Engineer: The target is the addiction module toxin RelE from the Parcubacteria group: MQEWQVEFTGEAENGLAKFGRPIRRRIIDRLDWLAKNFNDATPLPLGGDWKGFFKLRIGNWRALYKIEFQRRIITVHYIDIRDKIYRRRK

The starting binder is a nanobody, numbered sequentially along its chain: QVQLQESGGGLVQAGGSLRLSCAASGTISSNFFMGWYRQAPGKEREFVATIFGETVTMYADSVKGRFTISRDNAKNTVYLQMNSLKPEDTAVYYCAVNSFSGGPRKPRLLYWGQGTQVTVSS

Predicted starting complex, target first:
């Protein structure tokens, strides 16, 4: 019960809803894996305009997230294909 | 066959807390969402919270920060801890199991419980 939890912003939920069922399931499975293994993970920080975000690689997709250590919450802000996600405004 | 049984509802004063439980009989894959929906008199059923596995959660904006969903897959049980309750939280709360076919907030529901009444007095 002390596991890390994953939550979504509204924009991330909207992004997730655009994918087909197999892709949505794959993304959700990968996020569940991240939470269960977060204590052993090395978060991949982003810089520049994305300072404060971390990325999770999911095949050709990326999830950009923030970490709240005290509450043990990973908040996913954006989910998109690798080639598009960094063109977004934060 | 999967049957869902909610418990933990009741009458509570505003500002109080309740913990709802939903026990499932039968086998539910950890690859399905389990969640809570609620329906107040004269209103449409609305999404409250959902969880995939034990860790991936989504909440309605009206309950974020006050409600916490959790799941014990070993016990086939989902919980809803409701804090800082308000009169507008008064509703019948339904446990549900669903696939991720229409999106997390508007999924195709596969199984529903019978509901448990939550009443928050001013």
């Amino acid at each position: 019960m002390q596991e890390w939890q994953v939550e979504f912003t509204g924009e991330a939920e909207n992004g997730l809803a655009k994918f087909g069922r197999p892709i949505r399931r794959r993304i959700i499975d990968r996020l569940d894996w991240l939470a269960k293994n977060f204590n052993d993970a090395t978060p991949l920080p982003l810089g520049g305009d994305w300072k404060g975000f971390f990325k999770l690689r999911i095949g050709n997709w990326r999830a950009l997230y923030k970490i709240e250590f005290q509450r043990r919450i990973i908040t996913v802000h954006y989910i998109d294909i690798r080639d598009k996600i960094y063109r977004r405004r934060k | 066959q999967v049957q869902l049984q909610e418990s933990g509802g009741g009458l509570v004063q505003a500002g109080g807390s309740l913990r709802l439980s939903c026990a499932a009989s039968g086998t539910i894959s950890s690859n399905f969402f389990m969640g809570w929906y609620r329906q107040a008199p004269g209103k449409e059923r609305e999404f409250v919270a959902t969880i995939f596995g034990e860790t991936v959660t989504m909440y309605a904006d009206s309950v974020k920060g006050r409600f916490t969903i959790s799941r014990d897959n070993a016990k086939n049980t989902v919980y809803l801890q409701m804090n800082s309750l308000k009169p507008e939280d008064t509703a019948v709360y339904y446990c549900a199991v669903n696939s991720f076919s229409g999106g997390p907030r508007k999924p195709r529901l596969l199984y529903w419980g019978q509901g448990t009444q939550v009443t928050v007095s001013s």

Analyst: Every structure and binding effect we discuss is predicted by computation, not measured.

Engineer: Does mutating the binder's glycine 102 to proline, in CDR3, improve binding?

Analyst: No, predicted binding is far worse. Gly102 only grazes the target's Arg24, and the variant has no reliable placement. Proline restricts the backbone, which may matter in this version of the loop, but the contacts don't explain the loss.

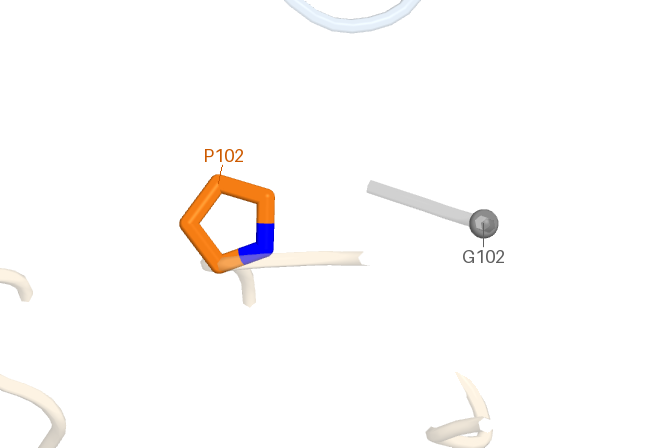
Glycine 102 to proline on the earlier pose, with the old side chain gray, the new one orange and no target residue (otherwise blue) near enough to draw. These views use one predicted model apiece and draw its polar contacts as dashes; some don't hold up in repeat predictions, and the text doesn't count them.

Engineer: I can only afford improvements. Does a variant with phenylalanine 52 to leucine, valine 56 to aspartate and serine 101 to leucine qualify?

Analyst: It doesn't; predicted binding falls steeply, leaving no trustworthy pose. In CDR2, Phe52 rests on the target's Ile28, and Val56 nestles among its Val6, Phe8, Ile28, Leu31 and Asp32. Burying a negative charge in that mostly greasy patch is a plausible cause, though not isolated.

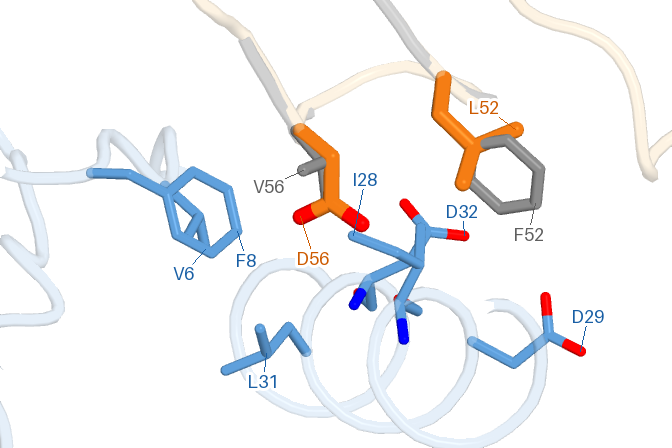
Valine 56 to aspartate and phenylalanine 52 to leucine on the earlier pose, with target Val6, Phe8, Ile28, Leu31 and Asp32.

Engineer: Is glycine 53 to glutamate, phenylalanine 100 to tryptophan and serine 101 to phenylalanine stronger or weaker than the baseline?

Analyst: Much weaker, as modelled, with no dependable pose. Gly53 skims the target's Asp32, so glutamate might be repelled. Phe100's backbone hydrogen-bonds to the target's Arg24, and added bulk could disturb that.

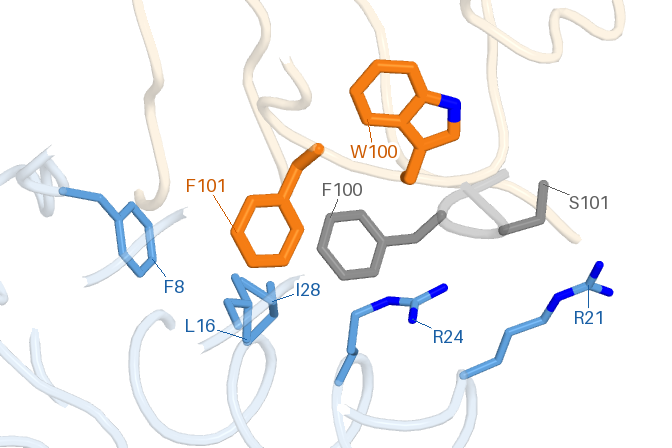
Phenylalanine 100 to tryptophan and serine 101 to phenylalanine on the earlier pose, with target Leu16, Arg21, Arg24 and Ile28.

Engineer: Does serine 101 to phenylalanine help alone?

Analyst: No, it is predicted to bind worse. Ser101 brushes the target's Arg21 and Arg24, while the ring lies against Arg21. That added contact doesn't account for the decline.

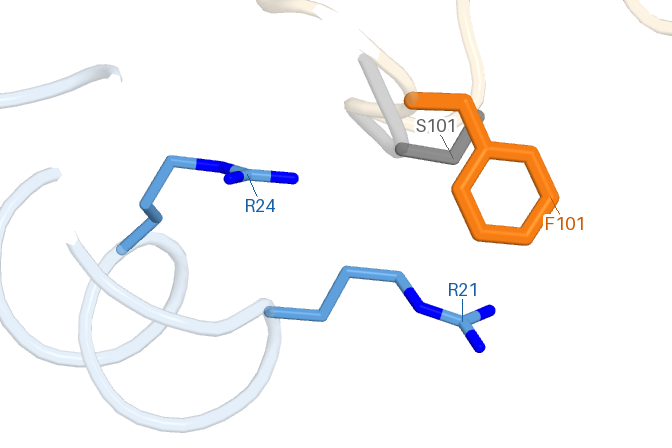
Serine 101 to phenylalanine, with target Arg21 and Arg24.

Engineer: Do threonine 55 to leucine, valine 56 to phenylalanine and arginine 105 to glutamate earn a place together?

Analyst: They don't; computed binding drops sharply and the pose becomes uncertain. Thr55 pairs backbones with the target's Val6 and hydrogen-bonds to its Asp32, while Arg105 forms a salt bridge with its Glu13. Leucine has no hydroxyl, glutamate reverses the charge, and phenylalanine may crowd Val56's niche. Any could contribute.

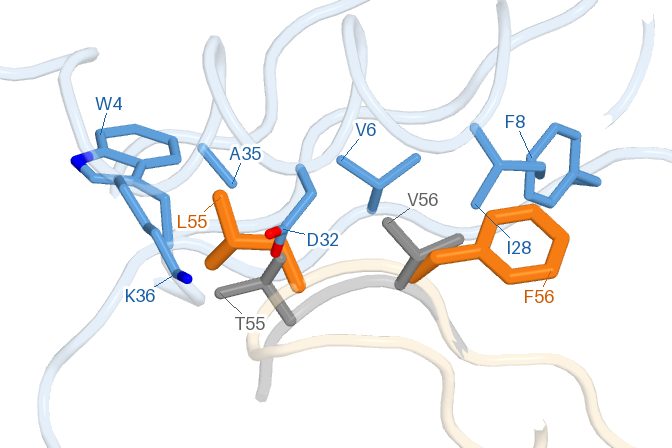
Valine 56 to phenylalanine and threonine 55 to leucine on the earlier pose, with target Val6, Phe8, Ile28, Asp32 and Ala35.

Engineer: Is arginine 105 to tyrosine stronger or weaker than the baseline?

Analyst: Weaker in the prediction, and without a credible pose. Neutral tyrosine cannot make the salt bridge to the target's Glu13, which suggests this baseline benefits from that charge pair.

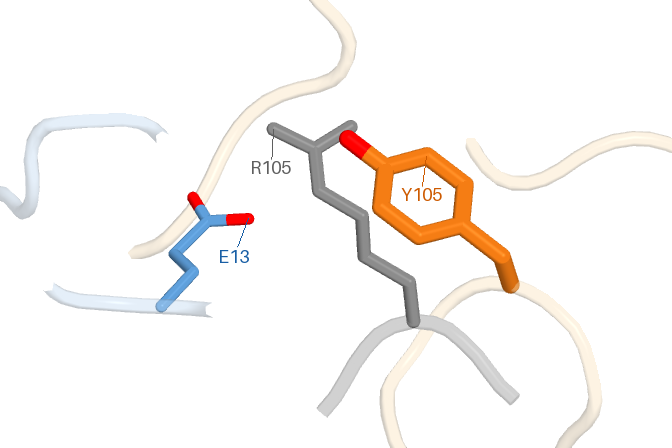
Arginine 105 to tyrosine on the earlier pose, with target Glu13.

Engineer: Do glutamate 54 to aspartate, glycine 102 to alanine and arginine 105 to asparagine improve binding?

Analyst: No, predicted binding is much worse, and the placement is unreliable. Glu54 and Gly102 have only glancing contacts in the baseline. Removing the charge that pairs with the target's Glu13 may again contribute.

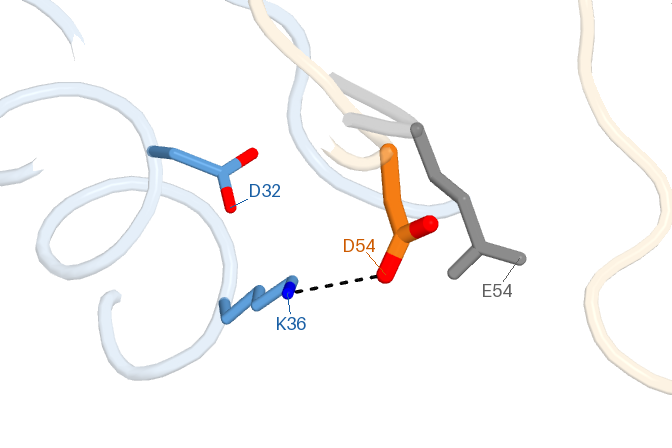
Glutamate 54 to aspartate, with target Asp32 and Lys36.

Engineer: Would phenylalanine 33 to tyrosine, serine 101 to tryptophan and glycine 102 to proline qualify for my budget?

Analyst: They would; predicted binding goes up, and this becomes the baseline. Where serine hardly reached the target, Trp101 lies against its Leu16 and Arg24. Pro102 grazes its Ala17 and Arg24, and position 33 in CDR1 has no lasting contact either way. Tryptophan's broad ring plausibly covers nonpolar surface, but no mutation can take sole credit. Notably, the proline that hurts alone is accommodated in this company.

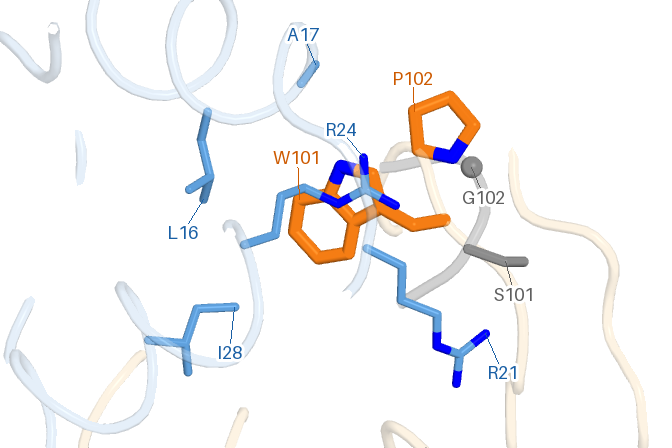
Serine 101 to tryptophan and glycine 102 to proline, with target Leu16, Ala17, Arg21, Arg24 and Ile28.

Engineer: Is phenylalanine 100 to aspartate stronger or weaker than that baseline?

Analyst: Stronger, as computed, so it carries forward. Phe100 by now only brushes the target's Arg21; Asp100 sits against it and forms a salt bridge with Arg24. A negative charge likely suits this basic stretch of helix. Elsewhere, the binder's Lys64 gains a salt bridge to the target's Glu13, while the binder's Ser30 loses a hydrogen bond to the target's Arg25.

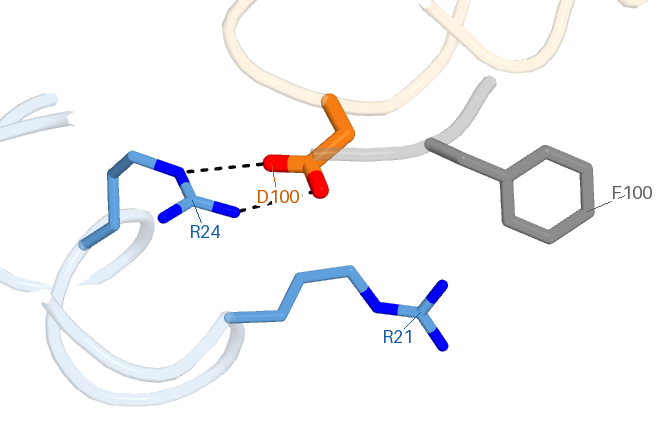
Phenylalanine 100 to aspartate, with the old binder laid onto the new pose, beside target Arg21 and Arg24.

Engineer: Do threonine 55 to glycine, methionine 58 to glutamine and aspartate 100 to valine make it bind better?

Analyst: No, modelled binding is far worse, with no settled pose. Glycine removes the side chain beside the target's Asp32 and Ala35, glutamine makes the contact at its Glu13 more polar, and valine cannot form the salt bridge with its Arg24. Their effects can't be separated.

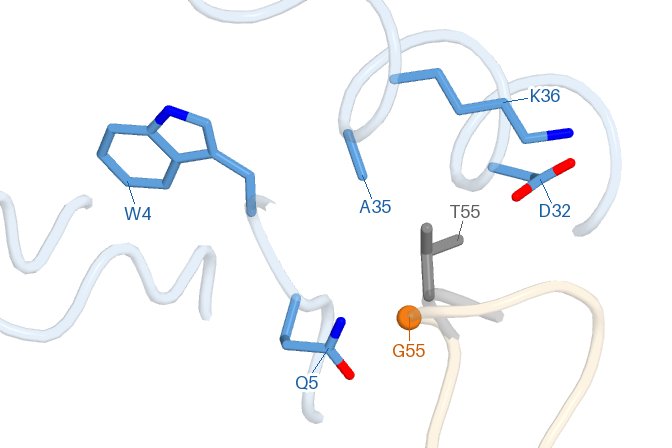
Threonine 55 to glycine on the earlier pose, with target Trp4, Gln5, Asp32, Ala35 and Lys36.

Engineer: Are tyrosine 33 to phenylalanine, phenylalanine 52 to glutamate and threonine 57 to asparagine worth funding?

Analyst: They aren't; predicted binding falls heavily and no convincing pose emerges. Phe52 now touches the target's Ile28 and Asp32, so glutamate would face a greasy side chain and a like charge. Asparagine might also unsettle position 57's backbone pairing with the target's Val6.

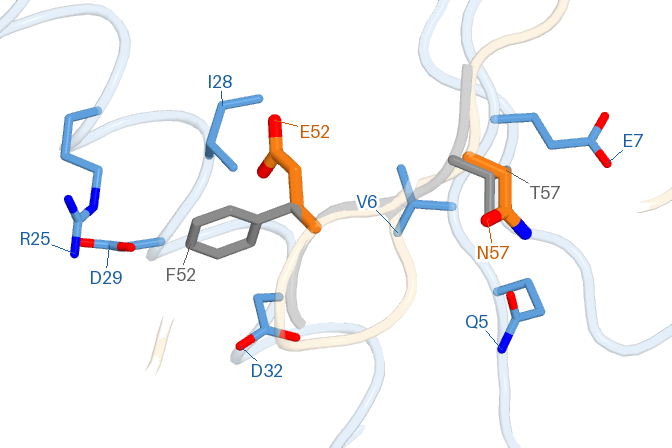
Phenylalanine 52 to glutamate and threonine 57 to asparagine on the earlier pose, with target Val6, Ile28 and Asp32.

Engineer: Is phenylalanine 52 to leucine, methionine 58 to glutamine and tryptophan 101 to leucine stronger or weaker?

Analyst: Weaker, by prediction, and the binder shifts. In the baseline, Trp101 spans the target's Phe8, Glu13, Leu16, Arg24 and Ile28; leucine merely skims Arg24. Leu52 keeps the target's Ile28 but loses its Asp32, and Gln58 trades contact with its Glu13 for a hydrogen bond to its Phe8 backbone. Lost aromatic coverage is a likely cost.

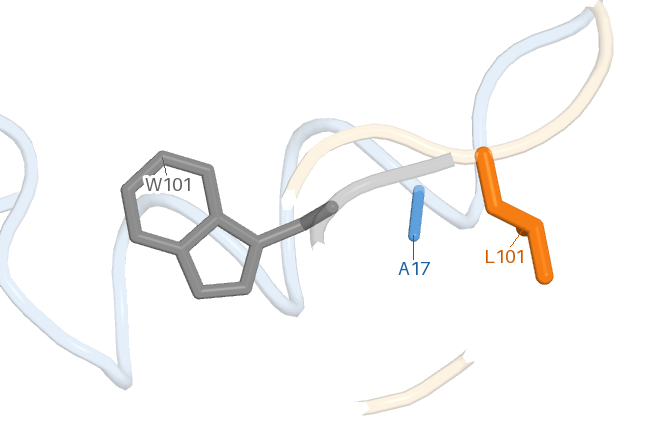
Tryptophan 101 to leucine, with the old binder laid onto the new pose, beside target Ala17.

Engineer: Do isoleucine 51 to leucine, phenylalanine 52 to leucine and threonine 55 to aspartate improve binding?

Analyst: No, computed binding is far worse. Asp55 keeps the backbone pairing with the target's Val6 and gains a hydrogen bond to its Gln5, but sits near its Glu3 and Asp32, so repulsion may outweigh the gain. Leu52 again gives up the Asp32 contact, and Leu51 loses a faint touch on Gln5.

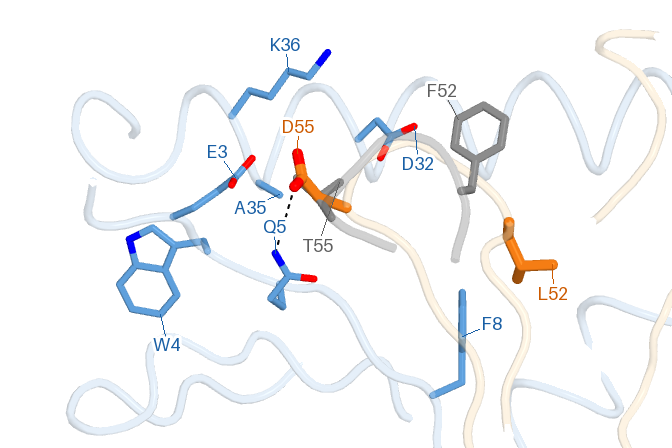
Threonine 55 to aspartate and phenylalanine 52 to leucine, with target Glu3, Gln5, Asp32 and Ala35.

Engineer: Do phenylalanine 52 to leucine, aspartate 100 to threonine and proline 104 to leucine make the cut?

Analyst: They don't; predicted binding declines steeply, and the pose is in doubt. Threonine lacks the charge that pairs with the target's Arg24, position 52 loses its ring, and leucine replaces a proline resting on the target's Ala17. The blame could be shared.

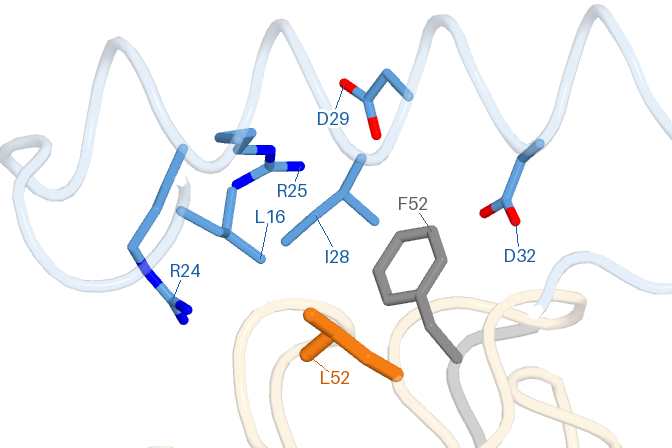
Phenylalanine 52 to leucine, with target Arg25, Ile28, Asp29 and Asp32.

Engineer: Is tyrosine 59 to leucine, aspartate 100 to tyrosine and tryptophan 101 to lysine stronger or weaker?

Analyst: Weaker, as modelled, with a shifted pose. Leu59 meets the target's Glu7 more closely, and Tyr100 hydrogen-bonds to its Glu13 and lies along its Ala17 and Arg24. But the salt bridge with Arg24 is gone, and Lys101 only grazes Ala17. The new contacts apparently cannot replace the charge and the large ring.

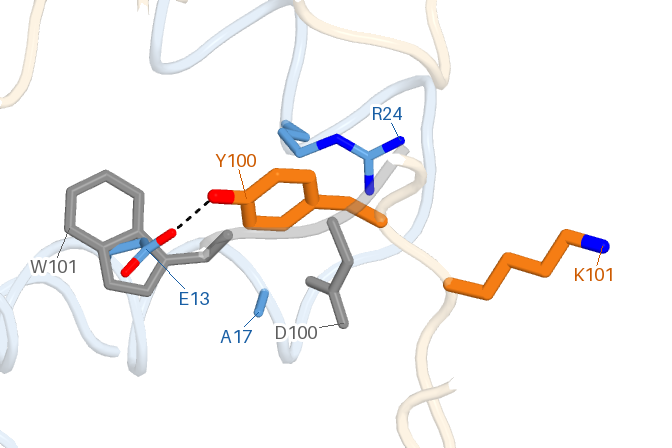
Aspartate 100 to tyrosine and tryptophan 101 to lysine, with the old binder laid onto the new pose, beside target Glu13, Ala17 and Arg24.

Engineer: Does methionine 58 to asparagine improve binding?

Analyst: No, it is predicted to bind far worse. Methionine rests against the target's Glu13, whereas asparagine hydrogen-bonds to it. I infer that nonpolar bulk matters more here than a hydrogen bond, which must compete with water.

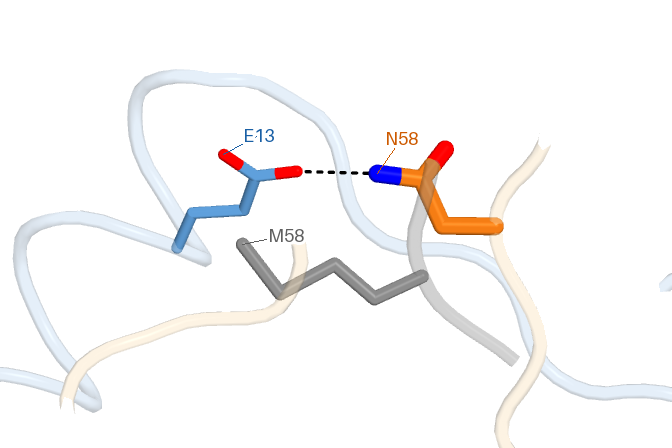
Methionine 58 to asparagine, with target Glu13.

Engineer: Do threonine 57 to isoleucine, methionine 58 to phenylalanine and proline 104 to tryptophan justify the expense?

Analyst: They do; predicted binding rises, making this the baseline. Phe58 reaches beyond the target's Glu13 to its Phe8, Leu16 and Ile28. Ile57 loses threonine's extra hydrogen bond to the target's Val6, but keeps the backbone pairing and leans on its Gln5. Trp104 touches the target's Ala17 less than proline does. Fuller hydrophobic coverage at 58 is a plausible reason, though not isolated.

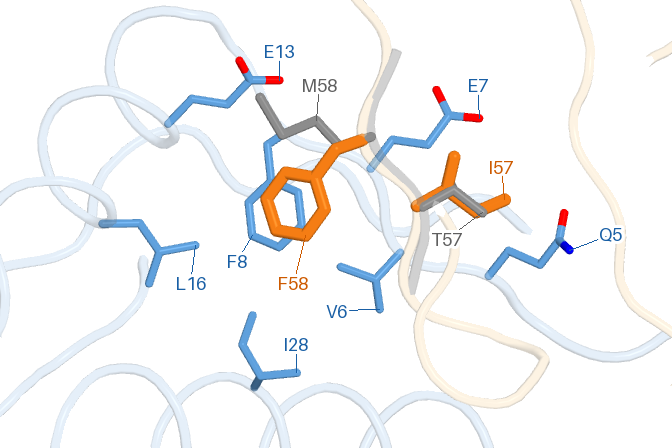
Threonine 57 to isoleucine and methionine 58 to phenylalanine, with target Gln5, Val6, Phe8, Glu13, Leu16 and Ile28.

Engineer: Is valine 56 to tryptophan stronger or weaker than the baseline?

Analyst: Much weaker in the prediction, with no reliable placement. Valine fits among the target's Val6, Phe8, Ile28, Leu31 and Asp32, and tryptophan is probably too large for that space.

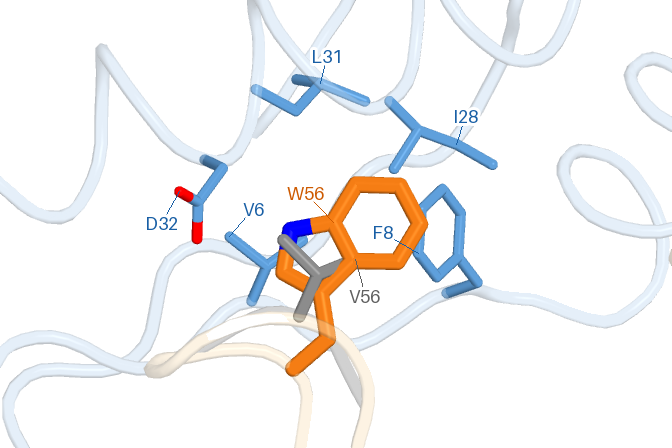
Valine 56 to tryptophan on the earlier pose, with target Val6, Phe8, Ile28, Leu31 and Asp32.

Engineer: Which design comes out best overall?

Analyst: The one carrying Tyr33, Ile57, Phe58, Asp100, Trp101, Pro102 and Trp104. It is predicted to bind far better than the start, with a confidently modelled interface: QVQLQESGGGLVQAGGSLRLSCAASGTISSNFYMGWYRQAPGKEREFVATIFGETVIFYADSVKGRFTISRDNAKNTVYLQMNSLKPEDTAVYYCAVNSDWPGWRKPRLLYWGQGTQVTVSS

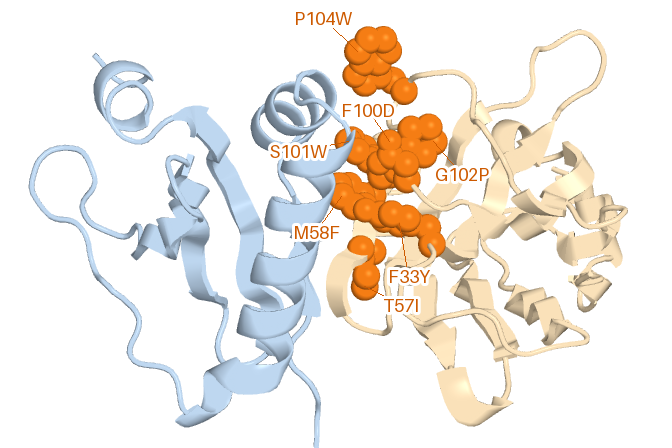
The final complex, with the target pale blue, the binder pale orange and side chains that differ from the start as orange spheres.

Engineer: What does this target want from a binder?

Analyst: The predictions favor a CDR2 that pairs backbones with the target's strand at Val6, through binder positions 55 and 57. They favor threonine at 55 to hydrogen-bond with the target's Asp32, compact valine at 56 in the hydrophobic niche, and phenylalanines at 52 and 58 over the target's Ile28, with Phe58 also covering its Phe8 and Leu16.

In CDR3, they favor aspartate at 100, finally paired with the target's Arg21 and Arg24, and tryptophan at 101 against its Glu13, Leu16 and Ala17. A positive partner for that Glu13 also seems useful: the binder's Arg105 at first, its Lys64 in the end.

They argue against a large ring at 56, a short polar residue at 58 and, less certainly because those mutations come in groups, acids at 52, 55 or 56 near the target's Asp32, or giving up the charge at 100 and the tryptophan at 101.